Researcher: How does an antibody grip a surface where acidic side chains and lysines lie among exposed hydrophobic ones? Covering nonpolar groups is favourable, but a charge pulled out of water needs a partner. That is the problem on the probable RNA-binding protein MJ0652 from Methanocaldococcus jannaschii.

The target is: MVIFMTEEQKRKLTGKMKRMLRAKAHHLEPVVWVGKEGSEKVIKEVDRQLKERGLIKVKVRKAALLYEDKYEIAEKLAKACDAEVVSVVGHVITLFRPREGWKKYLAKKPKKKVKKDEKIIELFEKFKKKAVKE

The starting antibody Fv is: VH: EVQLVQSGAEVKKPGSSVKVSCKASGGSFSGHTISWVRQAPGQGLEWMGVIYHFVGRTNYAQKFQGRVTITADESTSTAYMELSSLRSEDTAVYYCARTNFRGLHFQYWGQGTLVTVSS VL: NFMLTQPHSVSESPGKTVTISCTRSSGSIRDILVQWYQQRPGSAPTTVIYENSKRQSGVPDRFSGSIDSSSNSASLTISGLKTEDEADYYCQSNDNDKSITVFGGGTKLTVL

A model of the two together, with the target as the first chain:
């Protein structure tokens, strides 16, 4: 059974955050392997490992590459497990899903300074009126 | 069922650029599944590149490296292919093509976009 | 990277059997999966065979695919040829480690 996790993509990892995660992951050993049975067969285990650890490595075996390319595997696992791909280096995929949830990683909505915008418009209208009288 | 609908035919002058769109409907959008393939008149299929938009990666055939840019907008389920510095040899039908979620083959093809580059 | 080489054209009479070859230039045919597409004039390609030998839904069982390690090739075999089989046929595979797609040059099938 494939679990579909659909949501609008609103989260962003900054470049600084990705560099920190890659540094943290550098010494990790893979905890999940993708073999000839494909990425779909490991979705539940990837989900479990991400729930427990937050940051994991997934190793792609040569046999898996007969059926799927490594970036396709990364895409499928990340989407199915609501995770971000931190890196794909050689045949190792690093995935991140914060155990505390994505709330603090959501992209902030732009704050609009309505009073500032209104002042700029007001000043522009003042200049237009002054120019006309002159 | 997944349907891929491409933008309309274009006539371009040498040296210009063209940007072809490919809108997917009827299934979940996946950036790693959109490739661009072209076919010059009377010629074979020629793979140009692929996008994996979740990973943030594109990969281009060496022949087109430096001239092609493939992008995607997940919010509109639309992929784009832009080819720059057009020459008469770039006259072709341009296809977008997509694998199914579990497949290794291009099961879904757009209708094709004729791009004519004339002097 | 590897190439996939097909004969430029093949022809055969209705009711007969034709085989279209697809030879891998470097590396083993056993290390990739080969797809076959049919393309009629003015139309996008459609899948006939995927993963070496699996038929796409709706494709008659007179279409079959195979691989042969000794010749390092894949083959599309069409038995009981019909005039409607006249089309261009492309083999395709991927280098999934490098994220590269490779098409053969295509074979024009004429049914005489």
């Amino acid at each position: 059974m494939v679990i579909f996790m659909t949501e609008e993509q609103k989260r962003k990892l900054t470049g600084k955050m990705k560099r920190m995660l890659r540094a943290k992951a550098h010494h990790l050993e893979p905890v999940v392997w993708v073999g000839k049975e494909g990425s779909e067969k490991v979705i539940k285990e990837v989900d479990r490992q991400l729930k427990e650890r937050g940051l994991i490595k997934v190793k792609v075996r040569k046999a898996a590459l007969l059926y799927e390319d490594k970036y396709e595997i990364a895409e499928k696992l990340a989407k199915a497990c609501d995770a971000e791909v931190v890196s794909v280096v050689g045949h190792v995929i690093t995935l991140f899903r914060p155990r505390e949830g994505w709330k603090k990683y959501l992209a902030k909505k732009p704050k609009k300074k309505v009073k500032k915008d209104e002042k700029i418009i007001e000043l522009f209208e003042k200049f237009k009126k002054k120019a006309v009288k002159e | 069922e997944v349907q891929l609908v491409q933008s309309g035919a274009e006539v371009k002058k040498p040296g210009s650029s063209v940007k072809v769109s490919c809108k997917a409907s009827g299934g979940s959008f996946s950036g790693h599944t959109i490739s661009w393939v072209r076919q010059a008149p009377g010629q074979g299929l020629e793979w140009m590149g692929v996008i994996y938009h979740f990973v943030g990666r594109t990969n281009y055939a060496q022949k087109f490296q430096g001239r092609v840019t493939i992008t995607a907008d997940e919010s509109t389920s639309t992929a784009y292919m832009e080819l720059s510095s057009l020459r008469s040899e770039d006259t072709a039908v341009y296809y977008c093509a997509r694998t199914n979620f579990r497949g290794l083959h291009f099961q879904y093809w757009g209708q094709g976009t004729l791009v004519t580059v004339s002097s | 990277n590897f190439m996939l080489t097909q004969p430029h054209s093949v022809s055969e009479s209705p009711g007969k059997t034709v085989t279209i070859s697809c030879t891998r230039s470097s590396g083993s045919i056993r290390d990739i999966l080969v797809q076959w597409y049919q393309q009629r004039p003015g139309s996008a390609p459609t899948t006939v065979i995927y993963e070496n030998s699996k038929r796409q839904s709706g494709v008659p069982d007179r279409f079959s695919g195979s691989i042969d390690s000794s010749s390092n090739s894949a083959s599309l075999t069409i038995s009981g040829l019909k005039t409607e089989d006249e089309a261009d046929y492309y083999c395709q595979s991927n280098d999934n480690d490098k994220s590269i797609t490779v098409f053969g040059g295509g074979t024009k099938l004429t049914v005489l």

Modeller: Every structure and binding effect here is a computed prediction, with nothing measured. Numbering is sequential along each chain; binder residues are marked heavy or light, and the rest are the target's. Initially, heavy CDR-H2 lies against the helix bearing Y71 and E75, while the light chain meets L65, L66 and Y67.

Researcher: Say we engineer in heavy H32→I + light N96→L. Gain, loss, or no real change?

Modeller: No real change is predicted. Light leucine lies along L65 to D69 but cannot repeat asparagine's hydrogen bonds to the L65 and L66 backbone. Heavy I32 loses a faint touch on E75. The pose shifts, and new bonds elsewhere may compensate. The start remains the current lead.

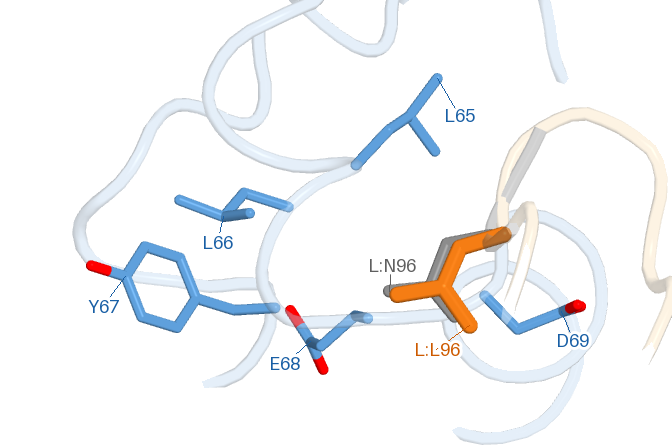
Light N96→L, with the old side chain gray, the new one orange and target L65 to D69 blue. The close-ups each come from a single predicted structure, whose polar contacts are dashed; the text counts only contacts that most of the models share.

Researcher: Does heavy H32→D + light N96→R strengthen or weaken the complex?

Modeller: It weakens the modelled complex. Heavy D32 forms a salt bridge with K79, and light R96 another with E72. However, the aspartate sits near negatively charged E75, and heavy H53 and V55 lose their backbone bonds to that glutamate as the pose moves. These costs may outweigh the bridges.

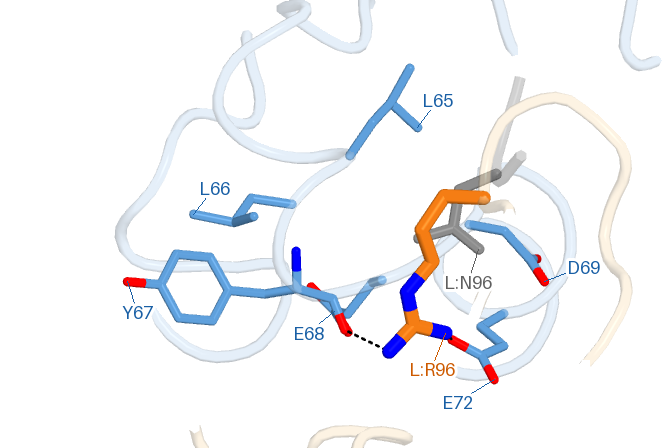
Light N96→R with target L65 to D69 and E72.

Researcher: Were the binder to carry heavy R102→Q + light D31→L, how would it fare?

Modeller: Likely on par with the current lead. In CDR-H3, heavy Q102 makes a backbone hydrogen bond to K76, which arginine only grazes. Light position 31 skims L66 either way. The binder shifts, and light D97 loses its bond to H91, perhaps cancelling any benefit.

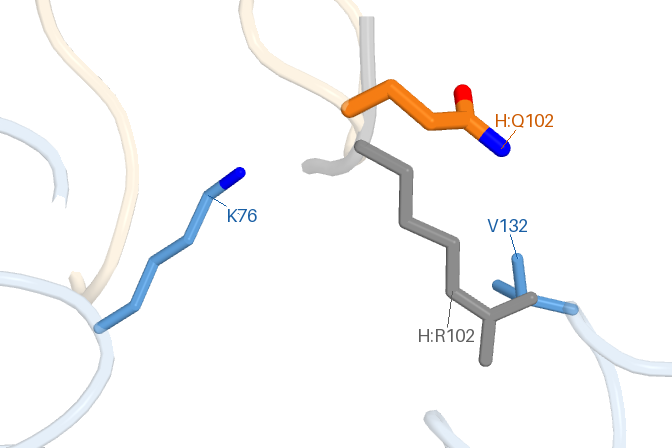
Heavy R102→Q with target K76 and V132, the old binder overlaid on the new pose.

Researcher: Should heavy H32→N + light L33→M be considered a gain-of-binding variant?

Modeller: Yes, it gains predicted binding and becomes the current lead. The contacts do not explain why. Heavy N32, in CDR-H1, stays marginal near E75 and K79, while light M33, in CDR-L1, covers L66 and Y67 as leucine does. Neither mutation can be credited alone.

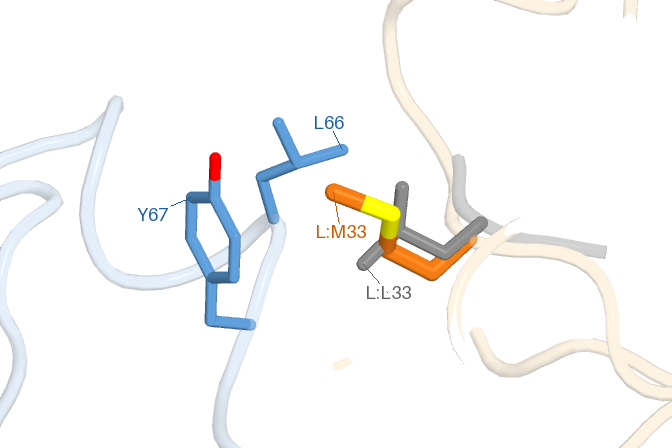
Light L33→M beside target L66 and Y67.

Researcher: Does heavy V55→Y + heavy R57→M impair binding?

Modeller: No, predicted binding is left intact, and the current lead stays. In CDR-H2, tyrosine keeps valine's contacts with Y71 and A74 and extends to V85 and V88. Methionine rests on Y71 as arginine does. Packing lost between heavy F54 and E75, and between light D97 and L65, may offset the added reach.

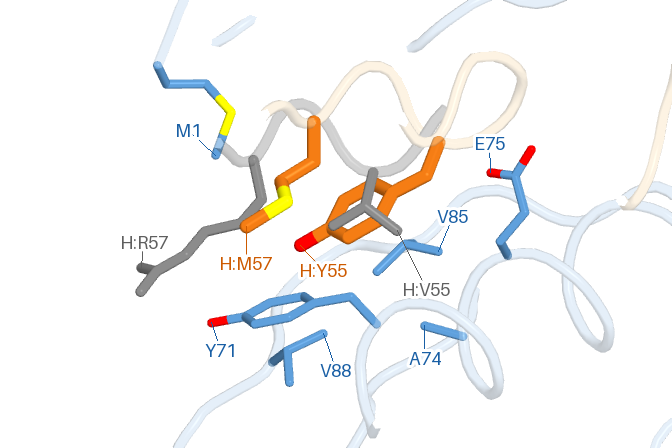
Heavy V55→Y + heavy R57→M with target M1, Y71, A74, E75, V85 and V88.

Researcher: Describe the change in predicted affinity from heavy G31→S.

Modeller: Predicted affinity rises, and the serine is carried forward. Glycine hardly reaches E75 and K79, whereas serine hydrogen-bonds to E72, and neighbouring heavy N32 gains a backbone bond to E75. A hydroxyl suits a carboxylate, though simply replacing flexible glycine may also steady CDR-H1.

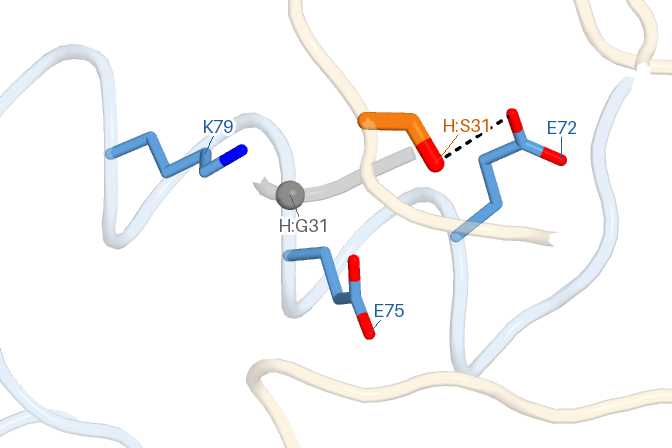
Heavy G31→S with target E72, E75 and K79, the old binder overlaid on the new pose.

Researcher: Say we introduce heavy R57→H + light M33→L. Gain, loss, or no real change?

Modeller: No real change is expected, so neither is kept. Although the pose moves, histidine still lies against Y71, and leucine against L66 and Y67. This hints that methionine is not special at light position 33, though the paired mutation clouds the comparison.

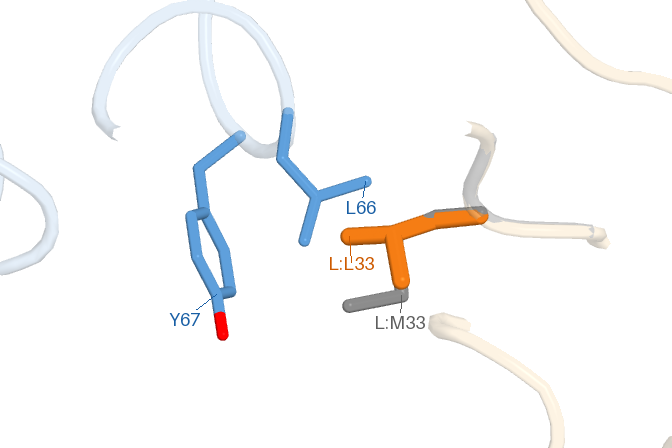
Light M33→L with target L66 and Y67, the old binder overlaid on the new pose.

Researcher: Does heavy N32→L strengthen or weaken the complex?

Modeller: Neither, by prediction. Asparagine's hydrogen bonds to K79 and, through its backbone, E75 disappear, and leucine finds no lasting contact. In the shifted pose, heavy S30 bonds to K79 and heavy S31 to E75, so polar neighbours seem able to stand in.

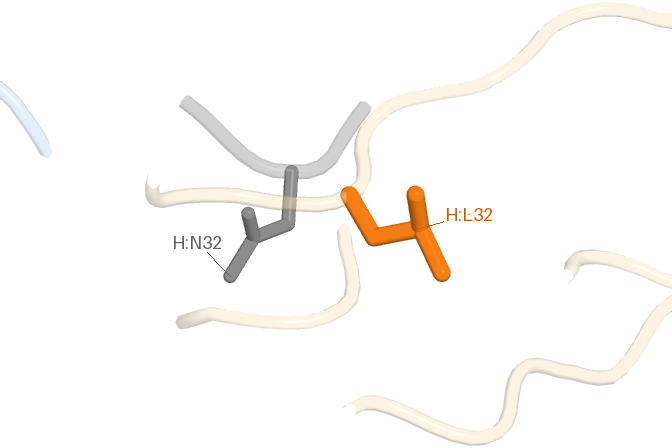
Heavy N32→L, the old binder overlaid on the new pose, with no target residue near enough to draw.

Researcher: Were the binder to carry heavy F29→W + heavy S31→H, how would it fare?

Modeller: It is predicted to match the current lead. Tryptophan loses phenylalanine's slight touch on K79, and histidine gives up serine's bond to E72, while heavy S30 picks up bonds to K79. The serine's bond therefore looks replaceable, and having a side chain there may matter more.

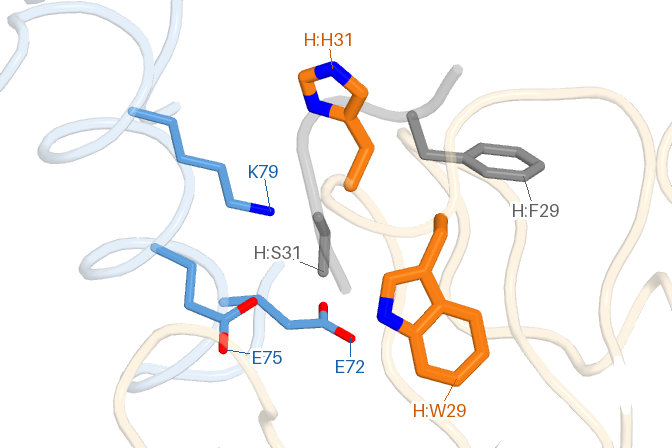
Heavy F29→W + heavy S31→H with target E72, E75 and K79.

Researcher: Should heavy V55→Y + heavy G103→N count as a gain-of-binding variant?

Modeller: Yes, this candidate gains computed binding and becomes the current lead. Tyrosine spans Y71, A74, V85 and V88, a nonpolar patch valine only partly covers, and retains the backbone bond to E75. Where glycine merely brushes E72, heavy N103 rests on Y67 and bonds to it backbone to backbone, although heavy L104 leaves that ring. Tyrosine gives no net gain in its earlier pairing, so the credit belongs to this pair jointly.

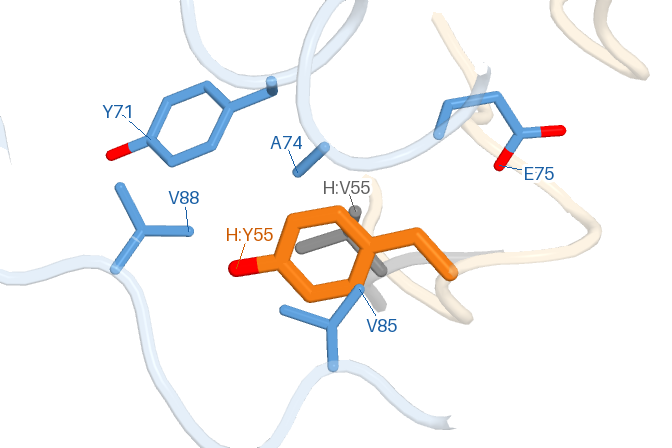
Heavy V55→Y with target Y71, A74, E75, V85 and V88.

Researcher: Does light R30→M + light M33→V impair binding?

Modeller: No, modelled binding is about unchanged. Light position 30 stays at the fringe of L66, and valine covers L66 and Y67 as methionine does. That patch appears to accept several aliphatic shapes.

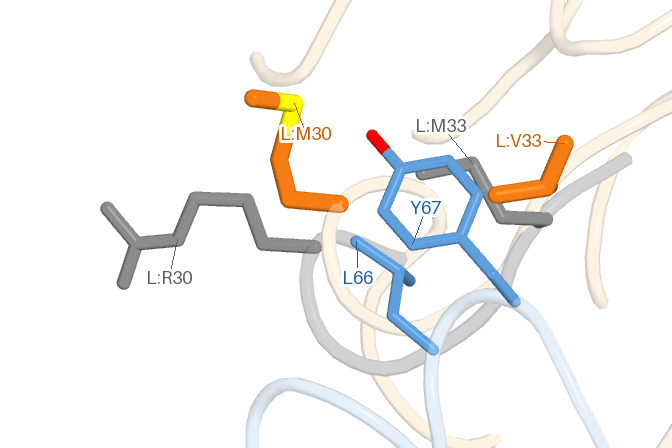
Light R30→M + light M33→V beside target L66 and Y67.

Researcher: What happens to predicted affinity with heavy R102→G?

Modeller: Predicted affinity falls. Arginine only skims K36, Y67 and K76, and glycine's contacts are similarly faint, so direct packing explains little. Glycine may loosen CDR-H3, which would fit glutamine being tolerated here. The pose shifts, breaking the bonds from heavy F29 to K79 and heavy S31 to E72.

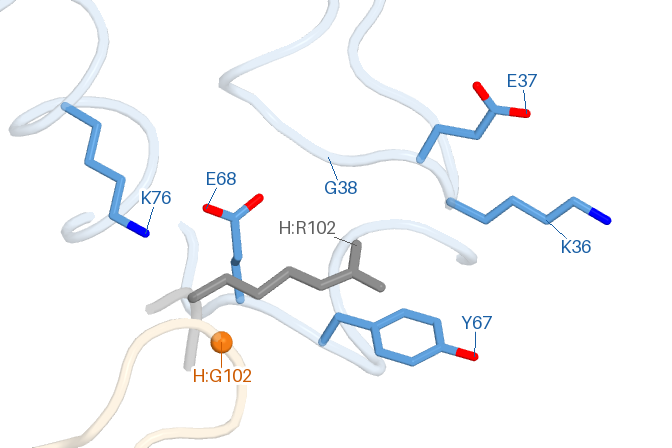
Heavy R102→G with target K36, Y67, E68 and K76.

Researcher: Say we engineer in heavy Y55→F. Gain, loss, or no real change?

Modeller: No real change is predicted, and tyrosine stays. Phenylalanine still covers Y71, A74, V85 and V88 and keeps the backbone bond to E75. The ring apparently does the work without the hydroxyl.

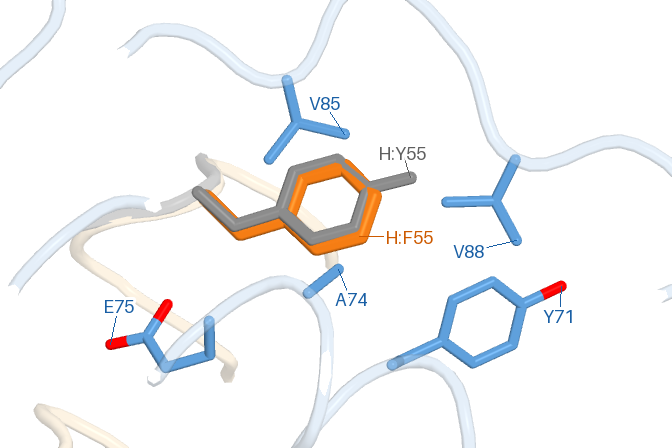
Heavy Y55→F with target Y71, A74, E75, V85 and V88.

Researcher: Does heavy R57→F + light D31→T strengthen or weaken the complex?

Modeller: It weakens the predicted complex greatly. Phenylalanine lies against Y71 but cannot supply arginine's hydrogen bond to it, while light position 31 remains peripheral to L66. The binder shifts, and heavy CDR-H1 loses bonds to E72 and K79. Since methionine and histidine are tolerated at heavy position 57 in earlier candidates, the missing arginine alone is an unlikely cause. The bulky ring may fit poorly, but neither mutation is isolated.

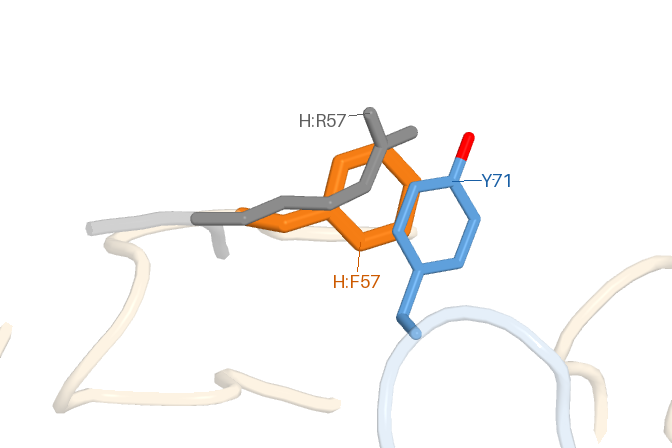
Heavy R57→F beside target Y71.

Researcher: Were the binder to carry heavy N32→K + heavy Y55→W, how would it fare?

Modeller: It is expected to be level with the current lead. Tryptophan occupies the same patch as tyrosine. Lysine loses asparagine's bonds to E75 and K79 and approaches positively charged K76. In the altered pose, a salt bridge from heavy R102 to E40 and a bond from heavy N103 to D69 may compensate.

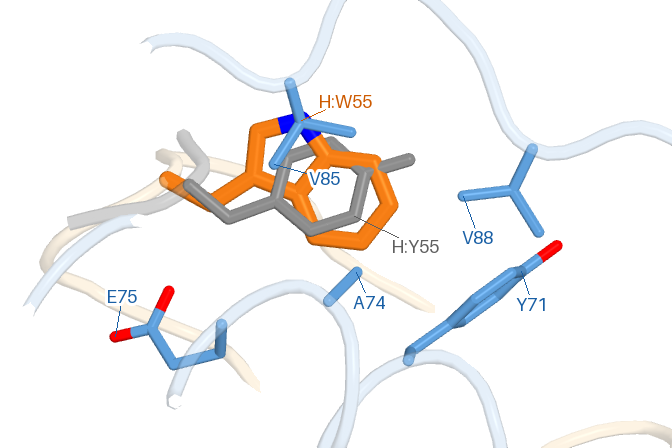
Heavy Y55→W with target Y71, A74, E75, V85 and V88.

Researcher: Should heavy F54→R + heavy N103→G be considered a gain-of-binding variant?

Modeller: No, the predicted effect is neutral. Arginine keeps phenylalanine's contacts with A78 and K79 and adds salt bridges to E7 and E84, though near positive R11. Glycine gives up the hold on Y67, and heavy N32 loses its bonds to E75 and K79. Gains and losses may cancel.

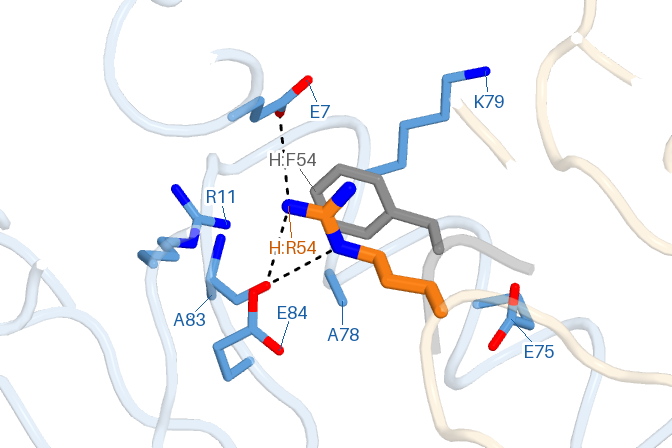
Heavy F54→R with target E7, R11, A78, K79 and E84.

Researcher: Which candidate is best overall?

Modeller: The one carrying heavy G31→S + heavy H32→N + heavy V55→Y + heavy G103→N + light L33→M. It is predicted to bind far better than the start, with a confidently modelled interface.

Its sequence is: VH: EVQLVQSGAEVKKPGSSVKVSCKASGGSFSSNTISWVRQAPGQGLEWMGVIYHFYGRTNYAQKFQGRVTITADESTSTAYMELSSLRSEDTAVYYCARTNFRNLHFQYWGQGTLVTVSS VL: NFMLTQPHSVSESPGKTVTISCTRSSGSIRDIMVQWYQQRPGSAPTTVIYENSKRQSGVPDRFSGSIDSSSNSASLTISGLKTEDEADYYCQSNDNDKSITVFGGGTKLTVL

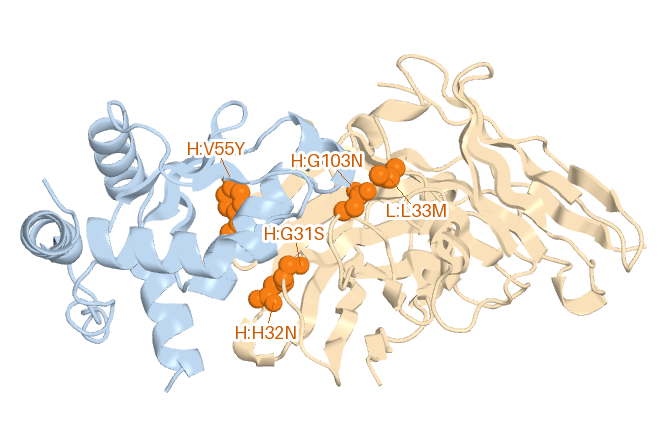
The whole final complex, with the target pale blue, the binder pale orange and side chains differing from the start as orange spheres.

Researcher: What does this target want from a binder?

Modeller: The predictions favour hydrophobic cover bordered by hydrogen bonds. At heavy position 55, tyrosine, phenylalanine or tryptophan reaches from Y71 to V85 and V88. Light position 33 suits an aliphatic side chain over L66 and Y67. Heavy Y52 lies centrally against D69, Y71, E72 and E75, with heavy F54 on A78 and K79 and heavy R57 on Y71.

Small, neutral polar residues suit the charged helix face: heavy S31 and T33 bond to E72, and heavy N32 to K79, while backbone groups of heavy positions 32, 54 and 55 hold E75. Heavy N103 and light N96 engage the backbone from L65 to Y67, and light D97 pairs with K70.

The predictions argue against glycine at heavy position 102, against heavy H32→D + light N96→R, and most strongly against heavy R57→F + light D31→T. Extra salt bridges bring no predicted gain in candidates that also lose existing hydrogen bonds to E75.